User: The target is a PRC-barrel domain-containing protein from Methanomassiliicoccales, possibly just one domain of it.

Target sequence: MTEDFYGKGSIPLSMQGLEELVGLELISSDARAIGTVEGVSIDVSEWYVRAIRVGLRRGTEKLIGRQTRFFMLDKVLINTVNLGRVSDAVMMKQPLAALKEQVMPEDERMMPAGAFIGMRVMCDDAVLLGHVDNILIDTSDGWRIPFIQVKLSREAKGLWEKGSDKAAPPLVNVTTGSIRAVGDMVILSLTVNQVREGSEREISDALNTGGAEGRSVH

Starting minibinder: DLERDLFDFVERLLDDFGFSPEIKQIGKNLLRQILEESGNADDEDEYYDIFWEWLREFRREIRRMRR

What is the site like?

Model: It spans a helical stretch around the target's Glu19, strands carrying Thr36 to Val40, and loops bearing Val22, Arg58, Phe70 and Phe71. The binder meets it mainly with its first and third helices. All structures and outcomes here are computed, so better and worse reflect predictions, not measured affinities.

User: Call the best design so far the parent. What happens with Phe17His, Tyr48Ile and Arg67His together?

Model: In the parent, Phe17 nestles among the target's Leu18, Val22 and Glu38 to Val40. Tyr48 rests on the target's Arg58 and Phe71, and Arg67 lies near its similarly charged Lys8. Predicted affinity decreases sharply. No reliable binding arrangement emerges, and the loss cannot be assigned to one change.

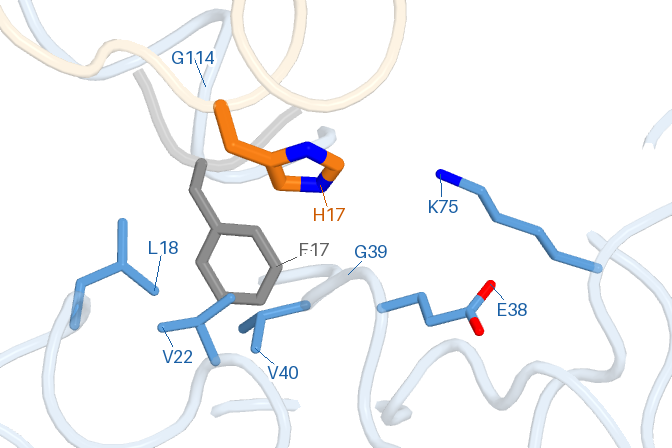
Phe17His overlaid on the parent's pose near target Leu18, Val22 and Glu38, with the old side chain gray, the new one orange and target residues blue. Throughout, dashed lines are the polar contacts of just the one model drawn; the text goes by what most predictions agree on, which may be fewer bonds.

User: And Phe17His alone?

Model: This isolates the first-helix ring beside the target's Leu18, Val22 and Val40. The design is predicted to bind far worse, again without a dependable pose. Histidine is smaller and more polar, and probably suits this hydrophobic patch poorly.

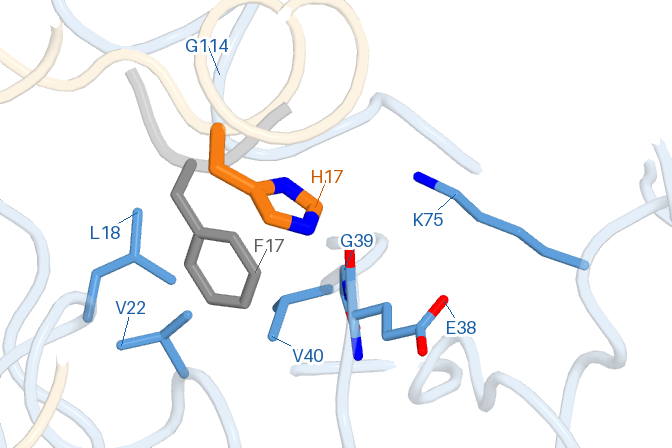
Phe17His on the parent's pose, among target Leu18, Val22, Glu38, Gly39 and Val40.

User: What about Tyr47Trp?

Model: Tyr47, in the third helix, leans on the target's Phe70. Predicted affinity decreases greatly. The binder's placement becomes uncertain; perhaps the larger ring does not fit beside that loop.

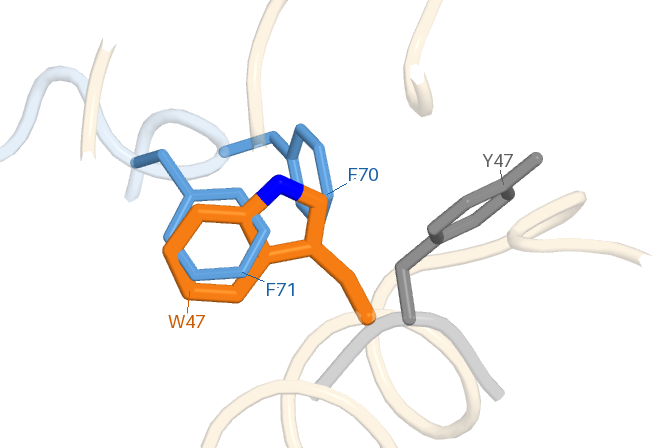
Tyr47Trp overlaid on the parent's pose beside target Phe70 and Phe71.

User: How does Ile62His fare?

Model: Ile62, late in the third helix, lies against the target's Glu19. This design is predicted to bind much worse. There are no trustworthy contacts to inspect, but a polar ring may be awkward in that space.

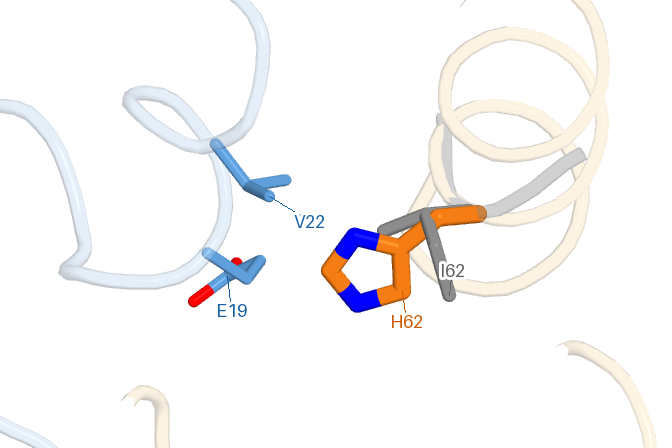
Ile62His on the parent's pose near target Glu19 and Val22.

User: And Arg66His, one turn further along?

Model: Arg66 touches the target's Glu19 and forms a salt bridge with it. A large decrease in predicted affinity follows, with no convincing pose. Histidine is shorter and mostly uncharged, so it probably cannot replace that pairing.

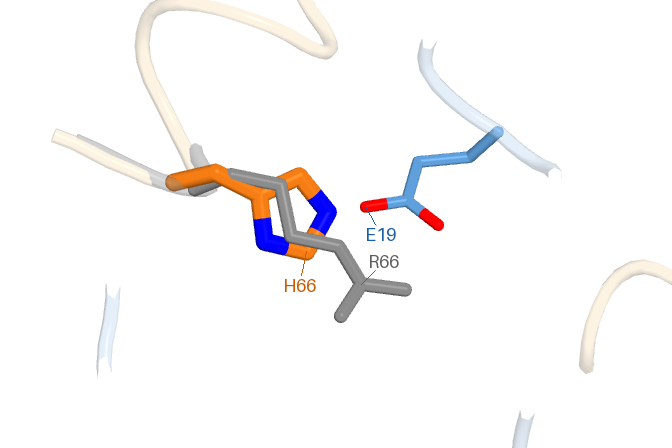
Arg66His overlaid on the parent's pose beside target Glu19.

User: What does Glu44Lys do?

Model: Glu44, early in the third helix, contacts the target's Phe70. Predicted affinity decreases steeply, and the complex is poorly defined. The reversed charge may be unwelcome near the target's Arg58 and Arg69.

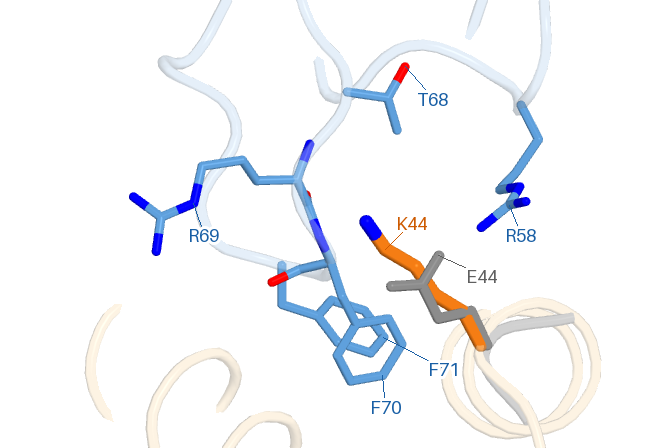
Glu44Lys on the parent's pose near target Arg58, Arg69 and Phe70.

User: How about Leu2Lys?

Model: Leu2 touches the target's Phe70 from the start of the first helix. The design is predicted to bind far worse, with no reliable placement. A charge may suit this aromatic neighbor poorly, though one peripheral contact hardly explains so large a loss.

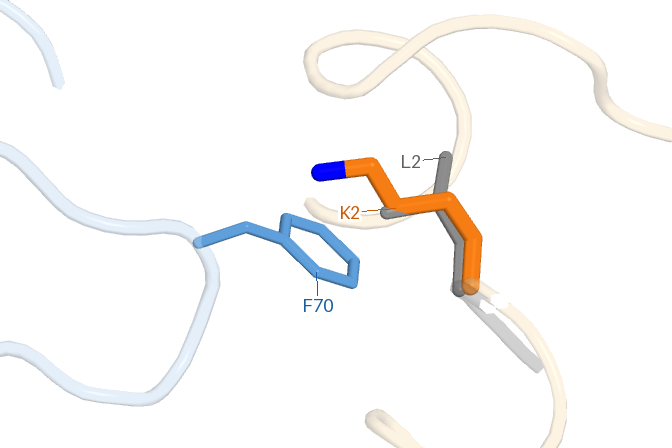
Leu2Lys overlaid on the parent's pose beside target Phe70.

User: What happens with Arg63Ile?

Model: Arg63, in the third helix, has no consistent contact with the target. Predicted affinity increases, and this design becomes the parent. Ile63 lies against the target's Glu20, possibly adding useful nonpolar contact with its side-chain carbons. Elsewhere, binder Asp5 stops packing against the target's Phe70, and binder Asp16 loses its salt bridge to the target's Lys75.

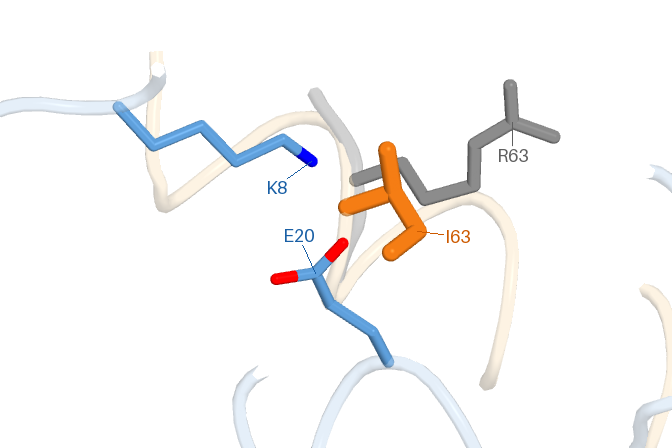
Arg63Ile with target Lys8 and Glu20.

User: And Phe51Tyr?

Model: Phe51, midway along the third helix, rests against the target's Glu38 and Phe71. The design is predicted to bind better, so the new parent carries Tyr51 along with Ile63. The ring no longer packs against Phe71 but stays on Glu38 and now hydrogen-bonds to it. The added hydroxyl likely helps by giving that carboxylate a polar partner.

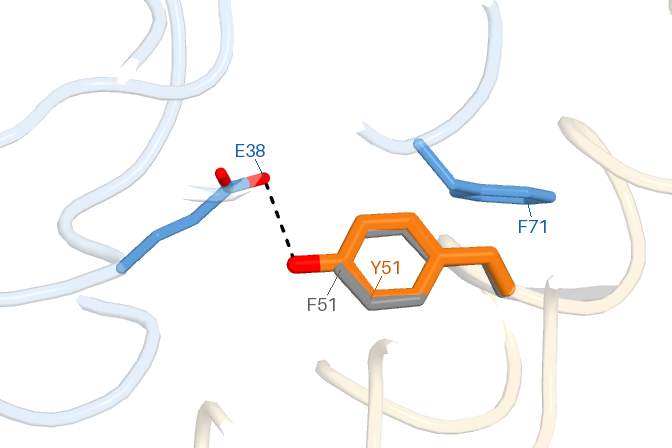
Phe51Tyr beside target Glu38 and Phe71.

User: What about Arg12Lys, Phe19Asn and Tyr51Arg together?

Model: Arg12 grazes the target's Leu73, Phe19 reaches from a loop to its Glu19 and Val22, and Tyr51 hydrogen-bonds to its Glu38. Predicted affinity decreases sharply. No dependable pose remains. Removing two aromatic rings could be responsible, but none of these changes is isolated.

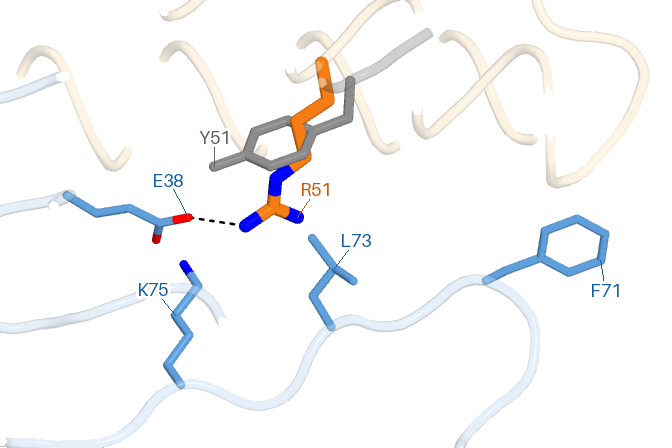
Tyr51Arg overlaid on the parent's pose near target Glu38 and Phe71.

User: How do Glu44Asp, Ile62Ala and Arg66Lys fare as a set?

Model: Glu44 only brushes the target's Phe70, while Ile62 and Arg66 both contact its Glu19, the arginine through a salt bridge. Predicted affinity is about the same, and the parent stays. Asp44 rests on Phe70, Ala62 just reaches Glu19, and Lys66 touches Glu19 while pairing with the target's Asp133. Other contacts shift too, with gains and losses. Retaining the charges at 44 and 66 may explain the tolerance, and the earlier His62 probably suffered from its shape or polarity more than from isoleucine's absence.

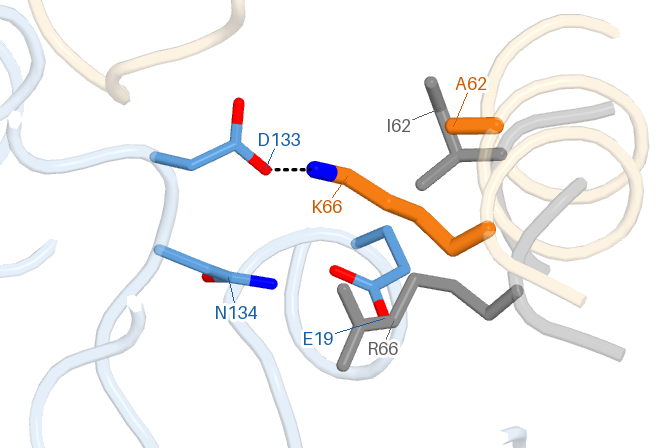
Arg66Lys and Ile62Ala near target Glu19 and Asp133, with the parent overlaid on the new pose.

User: What does Arg12Glu do?

Model: Arg12, in the first helix, makes only glancing contact with the target's Leu73. The charge reversal leaves predicted affinity essentially unchanged, and it is not kept. Glu12 finds no lasting partner, which suggests this position contributes little.

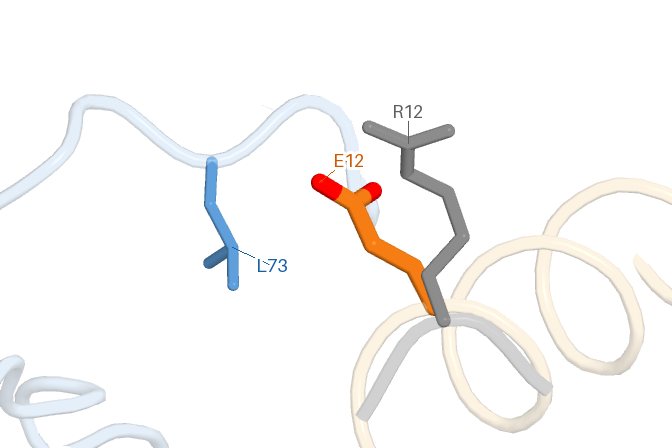
Arg12Glu near target Leu73.

User: And Leu13Ile, Tyr47Phe and Tyr51Phe?

Model: Leu13 and Tyr51 both lie against the target's Glu38, the tyrosine with its hydrogen bond, and Tyr47 touches the target's Phe70. Together, the changes give a design predicted to bind much worse, with no credible pose. Phe51 cannot make that hydrogen bond, but earlier parents held a pose with it, so the other changes probably contribute.

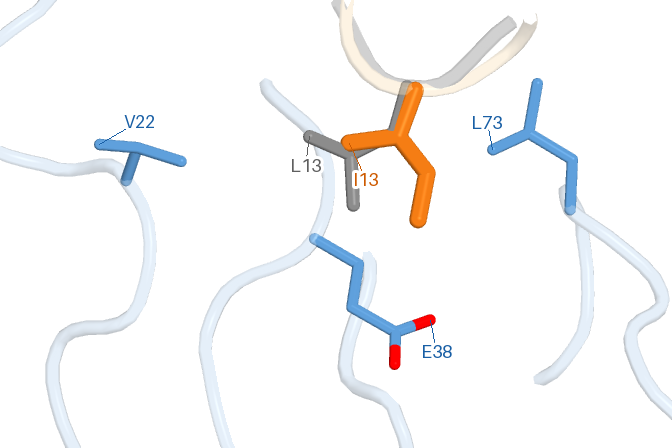
Leu13Ile overlaid on the parent's pose near target Val22, Glu38 and Leu73.

User: What about Leu2Phe, Arg12Val and Tyr48Gln?

Model: In this parent, Leu2 has no persistent target contact, Arg12 skims the target's Leu73, and Tyr48 lies against its Arg58, Phe70 and Phe71. Predicted affinity holds roughly level, so the parent remains. Phe2 grazes Phe71, Val12 makes no steady contact, and Gln48 touches and hydrogen-bonds to Arg58. That polar pairing may offset the lost ring contacts.

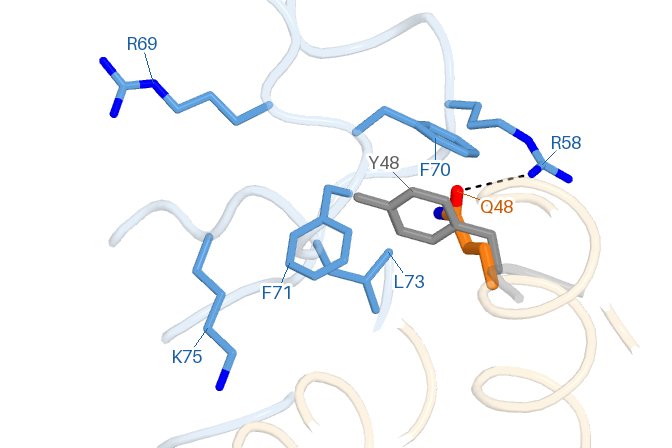
Tyr48Gln near target Arg58, Phe70 and Phe71.

User: What happens with Asp5Ala, Phe9Lys and Tyr48Asp?

Model: In the first helix, Asp5 brushes the target's Phe70 and Phe71, and Phe9 contacts its Glu38, Phe71 and Met72. Tyr48 still lies against the target's Arg58, Phe70 and Phe71. Predicted affinity increases, and all three changes are kept. Ala5 lightly touches Phe71. Lys9 forms a salt bridge with Glu38, rests on Phe71 and hydrogen-bonds to its backbone, while Asp48 forms a salt bridge with Arg58. Replacing rings with complementary charges plausibly explains the gain, though no single change can take the credit.

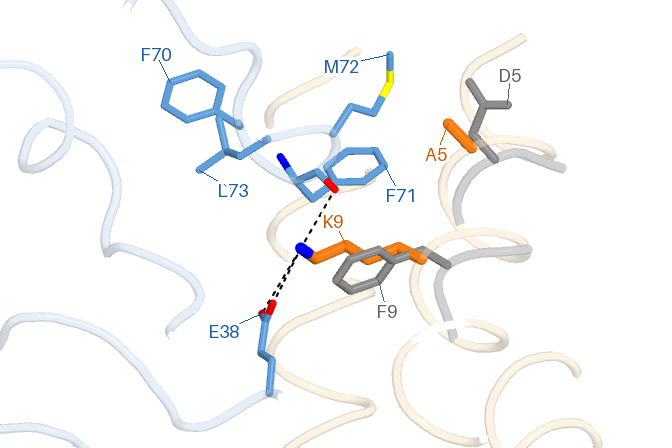
Phe9Lys and Asp5Ala near target Glu38, Phe70, Phe71 and Met72.

User: Which design is best overall?

Model: That last one, carrying Asp5Ala, Phe9Lys, Tyr48Asp, Phe51Tyr and Arg63Ile. It is predicted to bind far better than the start, with a confidently modelled interface.

Final sequence: DLERALFDKVERLLDDFGFSPEIKQIGKNLLRQILEESGNADDEDEYDDIYWEWLREFRREIIRMRR

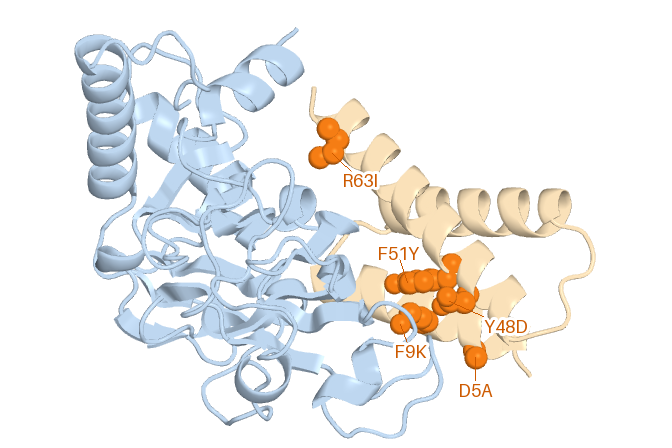
The final complex, with the target pale blue, the binder pale orange and side chains differing from the start as orange spheres.

User: So what does this target want from a binder?

Model: The predictions favor a hydrophobic anchor with well-matched polar partners nearby. Binder Phe17 fills the patch around the target's Leu18, Val22 and Val40, supported by binder Phe19 and Phe58 on Val22. The target's Glu38 suits hydrogen-bond donors and positive charge, supplied by Tyr51 and Lys9. Its Arg58 suits acids, here Asp45, Asp48 and Asp49.

Along the binder's third helix, Tyr47 meets the target's Phe71, Trp52 covers its Thr36, and Arg59 hydrogen-bonds to its backbone at Glu20 and Val22. Isoleucine is favored over arginine at 63, although its Glu20 contact does not persist in the final model. Position 12 appears tolerant.

In the binder, the predictions argue against histidine at 17, 62 or 66, tryptophan at 47, and lysine at 2 or 44, each judged on the starting design.